User: A tryptophan on one helix stands out at this site on a DUF2605 domain-containing protein from an unclassified Spirulina. What suits a nanobody to that surface?

Target: MRSPEPSELVPALLEPLLDDFLYWFGQSIDRLETAPLAFMDAAEQQQLLQSIQTAVQEVRSAKALLQATGVGVAPETLATWHHWVMQGWHVAQQQRSAESASGDDNIQQQ

Starting nanobody: QVQLVETGGGLVQTGGSLRLSCKASGRVGPMLPMGWFRQAPGKERDFVAKISIMRDSTTYADSVKGRFTISRDNASNMVYLLMNNLKPEDTAVYYCAAIALDDDDDGRYTFGIYWGQGTQVTVSS

Model: That is the target's W24, in a mostly helical site. Every structure here is modelled, and every verdict on binding is calculated from a model, not measured. Numbering is sequential, not Kabat or IMGT. Replacements are in the binder, and the residues they touch are the target's. Each variant is compared with the reference, the best design so far.

User: In CDR3, F111 lies against L17, F21, L78 and H82. What does F111→V do?

Model: Predicted binding is much weaker, with no reliable placement of the binder. Valine alone probably leaves this largely hydrophobic patch underfilled.

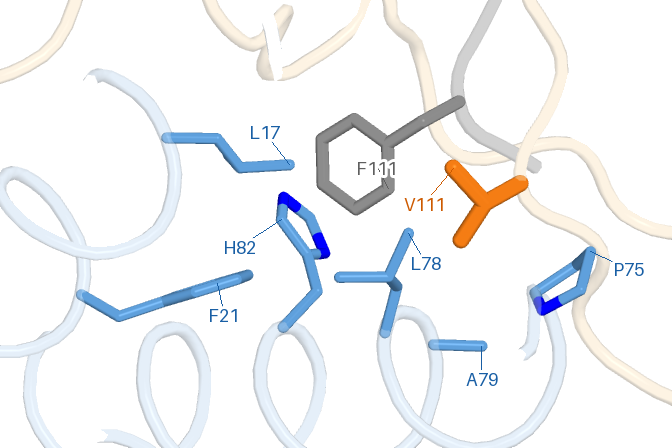
F111→V near L17, F21, L78 and H82, with the old side chain gray, the new one orange and target residues blue. In every panel, a dashed line is a polar contact in that particular model; some don't hold up in repeat predictions, and the text doesn't count them.

User: G35 in CDR1 grazes L13. What about G35→L?

Model: It is predicted to destabilize the complex greatly, and the pose becomes uncertain. There may be no room for leucine.

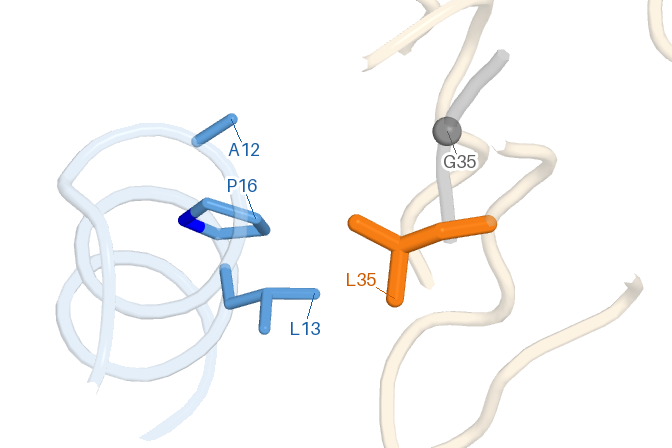
G35→L beside target A12, L13 and P16.

User: Suppose G35→N comes with L101→F, Y109→F and F111→L, three CDR3 positions that all touch H82.

Model: Predicted affinity is far lower. Without a dependable pose or separate tests, no one replacement can be blamed.

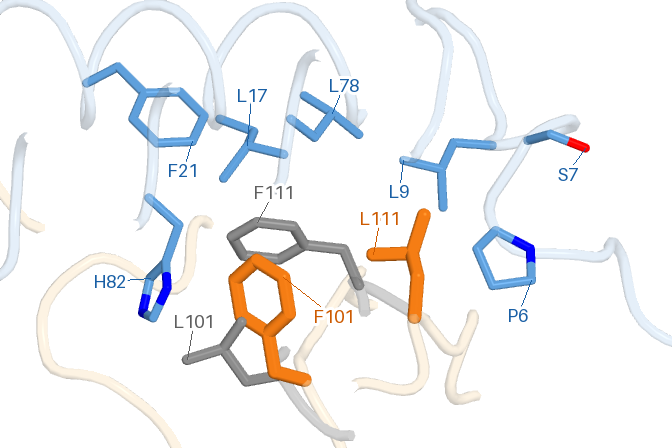
F111→L and L101→F, laid onto the reference pose near L17, F21, L78 and H82.

User: Next are P30→V, A98→I, G112→F and I113→M. P30 in CDR1 meets W24 and W89. In CDR3, A98 brushes L13, G112 brushes P6, and I113 contacts P4, V10 and L13.

Model: Predicted binding is weaker, and the model settles on no arrangement. The added bulk may crowd the interface, though the effects cannot be separated.

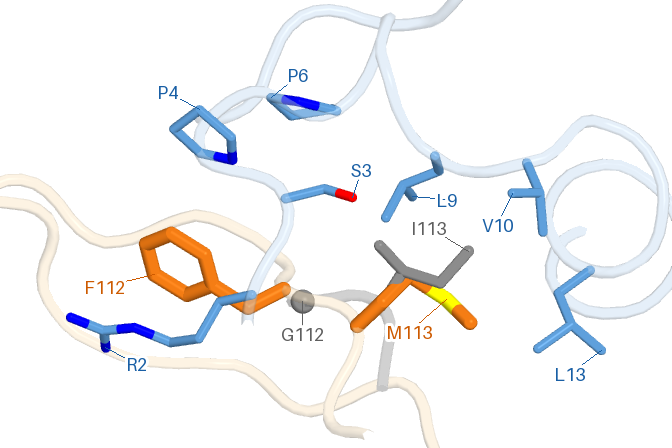
I113→M and G112→F near target P4, P6, V10 and L13.

User: And I113→A alone, at that contact with P4, V10 and L13?

Model: Predicted affinity is higher, so this becomes the reference. A113 only skims E8 and V10. Lost contacts do not explain a gain, but a small side chain may let the target's N-terminal segment settle more easily.

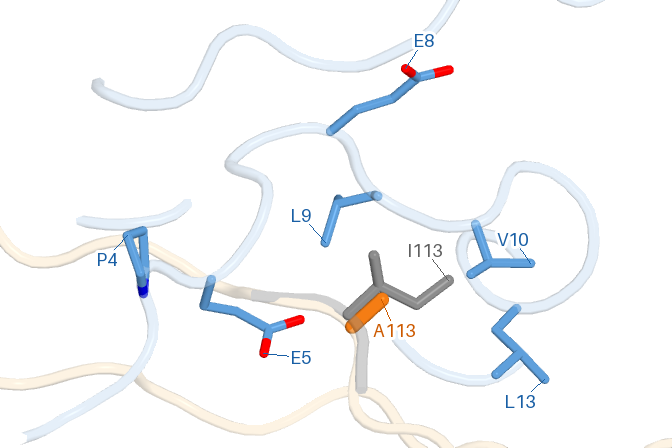
I113→A near target P4, E8, V10 and L13.

User: What about D104→G, Y109→F, G112→S and A113→R, all in CDR3? D104 has no lasting contact, while Y109 lightly touches A79 and H82, G112 P6 and L9, and A113 E8 and V10.

Model: The set is predicted to destabilize the complex severely, leaving no trustworthy pose. Arginine's bulk at 113 is one possible cause, but it is not isolated.

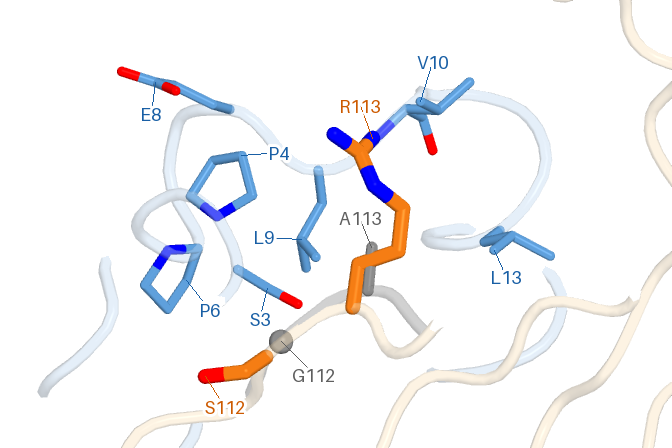
A113→R and G112→S near target P6, E8, L9 and V10.

User: Consider M34→A, M54→L, L101→F and F111→V. M34 in CDR1 grazes L13, M54 in CDR2 rests on Y23, L101 meets H82, and F111 covers L17, F21, L78 and H82.

Model: Predicted binding is stronger, and all four enter the reference. F101 takes over the patch F111 covered, while V111 meets P75 and L78. A34 and L54 keep their predecessors' partners. The binder's Y109 gains M86, though its M31 loses H82 and its L32 loses a backbone hydrogen bond to D20. The relocated ring may be why valine is now tolerated, but credit belongs to the group.

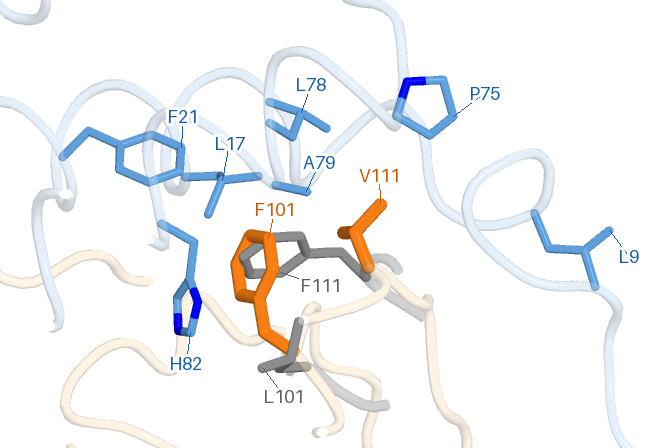
F111→V and L101→F near target L17, F21, P75, L78 and H82.

User: I53 in CDR2 touches D20, Y23 and W24, with a backbone hydrogen bond to D20. How does I53→Y fare?

Model: Predicted affinity is much lower. Y53 keeps the bond but loses Y23, and the pose moves. The binder's L32 gains L17 and W24, while its P30 loses W24 and its M31 loses D20 and F21. The larger ring seems to displace CDR1.

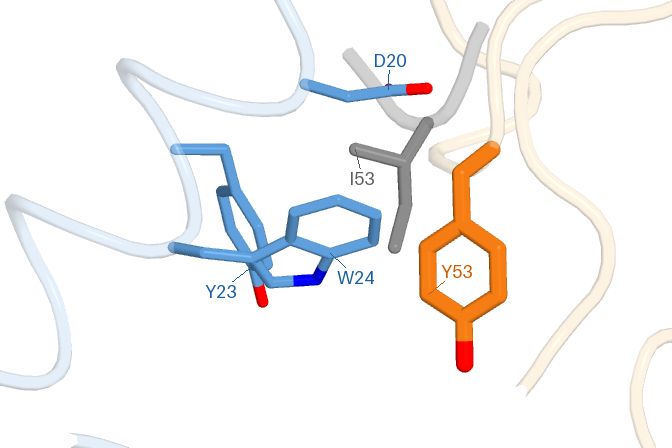
I53→Y beside target D20, Y23 and W24.

User: P30 sits against W24, M86 and W89, and its backbone hydrogen-bonds to W24. What happens with P30→E?

Model: Predicted binding is far weaker, with no clear placement. A charge probably suits these nonpolar neighbors poorly, and the loop also loses proline's rigidity.

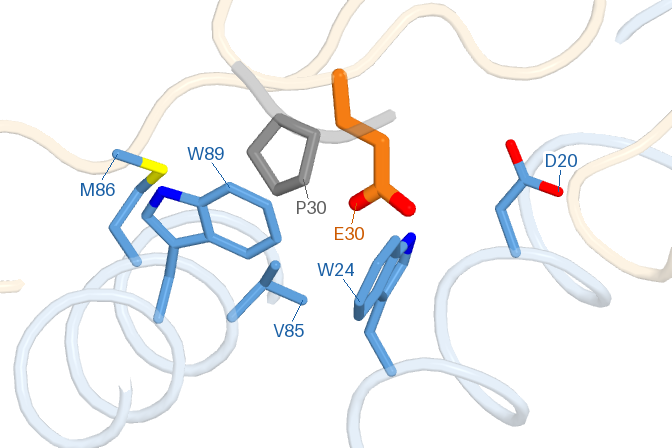
P30→E, laid onto the reference pose near W24, M86 and W89.

User: Next door, M31 contacts D20, F21, W24 and V85. And M31→F?

Model: This is predicted to destabilize the complex, even though F31 keeps those partners and adds L17 and H82. The contacts do not explain it; flexible methionine may simply fit better.

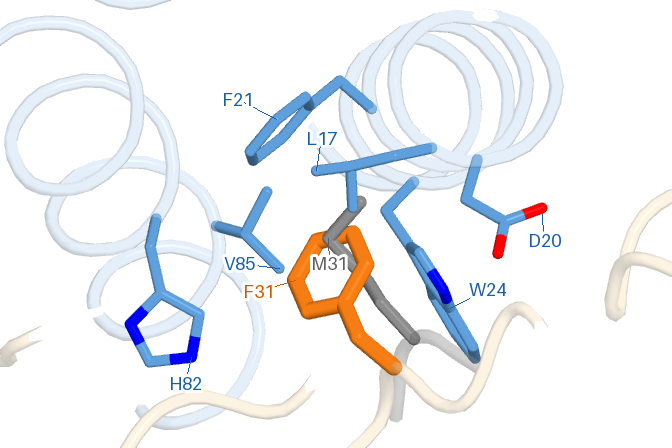
M31→F among target L17, D20, F21, W24, H82 and V85.

User: F101 covers L17, F21, L78 and H82. What if it reverts, F101→L?

Model: Predicted affinity is sharply lower. L101 reaches only H82, and the binder's Y109 loses M86. This isolates the value of F101 and, with the first variant, suggests that the patch favors a ring from either 101 or 111.

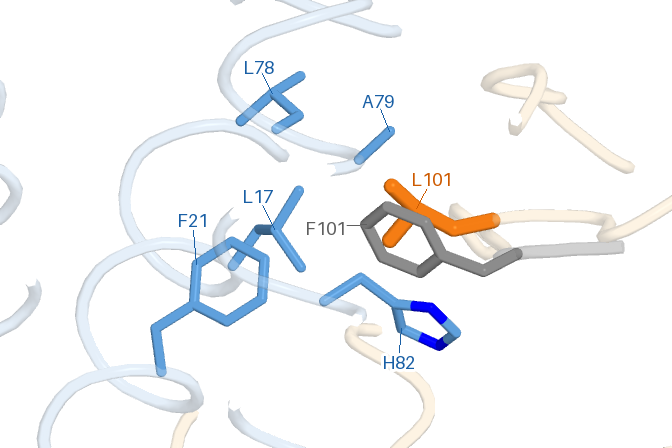
F101→L near target L17, F21, L78 and H82.

User: P33 in CDR1 lies on P16, L17 and D20. What does P33→I give?

Model: It is predicted to stabilize the complex and joins the reference. I33 contacts L13, P16 and L17 as the binder repositions. The binder's L32 gains L17 and H82 and its F37 gains L13, while its P30 leaves W24 and W89 and its M31 leaves D20. Isoleucine plausibly suits this leucine-rich helix face better.

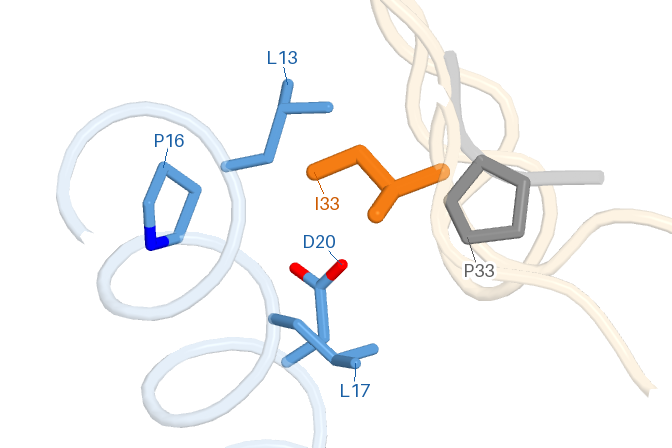
P33→I near L13, P16, L17 and D20, with the old binder laid onto the new pose.

User: I99 in CDR3 nestles against L13, L14 and L17. How about I99→T?

Model: Predicted binding is much weaker, and the pose is unresolved. Threonine is smaller and would probably bury a hydroxyl among leucines that offer it no partner.

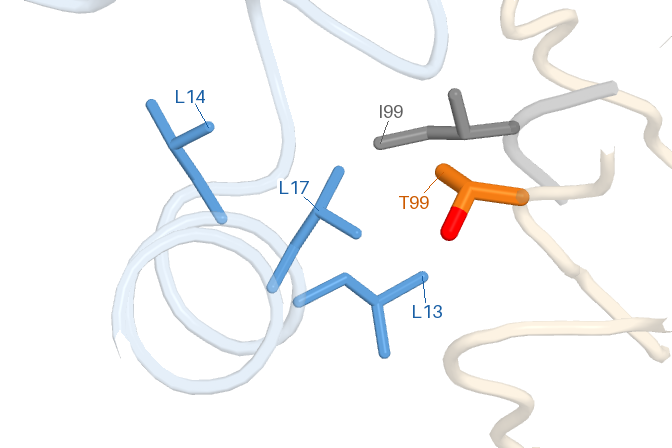
I99→T facing target L13, L14 and L17.

User: Y109 now rests on A79. What about Y109→L?

Model: Predicted affinity is essentially unchanged, so the reference stays. L109 still meets A79, although the binder's Y95 loses P4. This contact apparently needs neither ring nor hydroxyl.

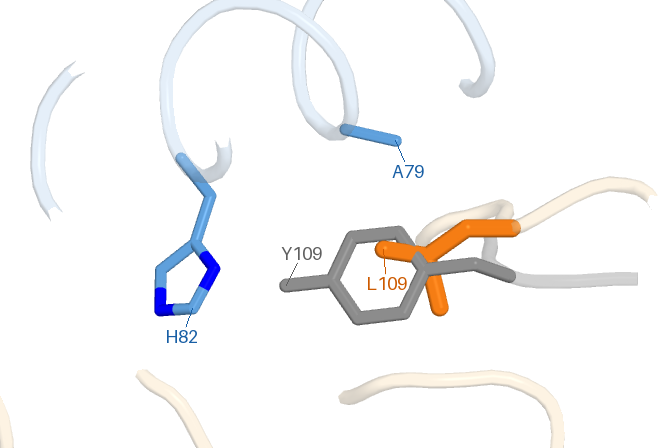
Y109→L near target A79 and H82.

User: S52 in CDR2 hydrogen-bonds to D20. And S52→A?

Model: The replacement is predicted to destabilize the complex strongly, and no convincing pose emerges. Alanine lacks the hydroxyl, which likely anchors the loop to the aspartate.

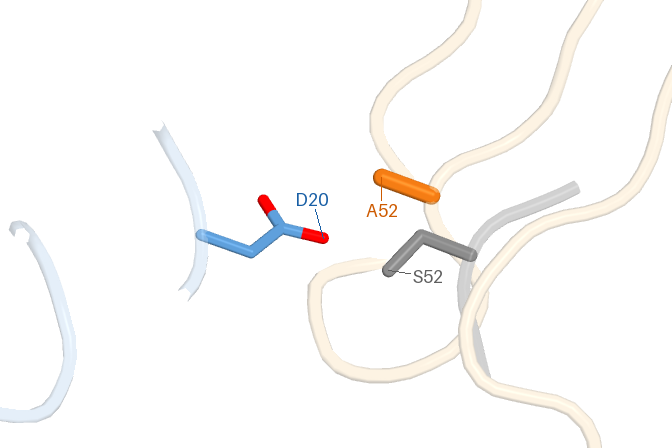
S52→A beside target D20.

User: G112 has no persistent contact at this point. What does G112→S do alone?

Model: Predicted binding is stronger, and it is carried forward. S112 just brushes P75, but the binder's T110 gains P75 and E76, and its V111 forms a backbone-to-backbone hydrogen bond with P75. Serine may steady the loop. The earlier loss in a group containing it probably reflects its companions or the different reference.

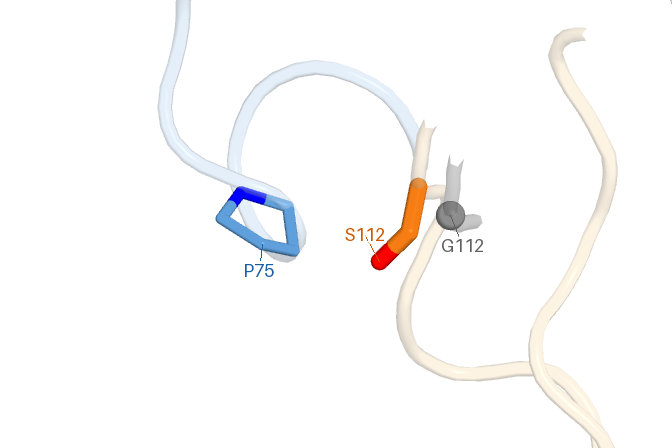
G112→S near target P75.

User: Which design is best overall, and what does this target want?

Model: That last variant is best, with a confidently modelled interface and predicted binding far stronger than at the start. It carries P33→I, M34→A, M54→L, L101→F, F111→V, G112→S and I113→A.

Final nanobody: QVQLVETGGGLVQTGGSLRLSCKASGRVGPMLIAGWFRQAPGKERDFVAKISILRDSTTYADSVKGRFTISRDNASNMVYLLMNNLKPEDTAVYYCAAIAFDDDDDGRYTVSAYWGQGTQVTVSS

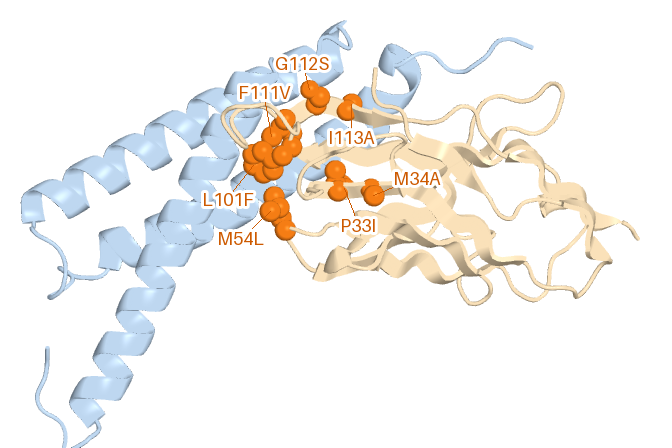
The final complex, with the target pale blue, the binder pale orange and side chains that differ from the start as orange spheres.

The predictions favor branched hydrophobic side chains, the binder's I33 and I99, on the target's L13, L14, P16 and L17. The target's D20 favors polar partners: the hydroxyl of binder S52 and, in the final model, a salt bridge from binder R55. Binder L54 ends up against F21 and W89, with a backbone hydrogen bond to W24.

With valine at binder position 111, the predictions favor phenylalanine at 101, which finally sits on A79 and H82. Serine at 112 and alanine at 113 are also preferred, with CDR3 lying along the target's P75. Binder framework residues F37, R45, Y95 and W115 cover the target's N-terminal stretch, though none was varied.

In the backgrounds tested, the predictions argue against leucine at binder position 35, aromatic rings at 31 or 53, glutamate at 30, threonine at 99, losing the hydroxyl at 52, and leaving both 101 and 111 without a ring.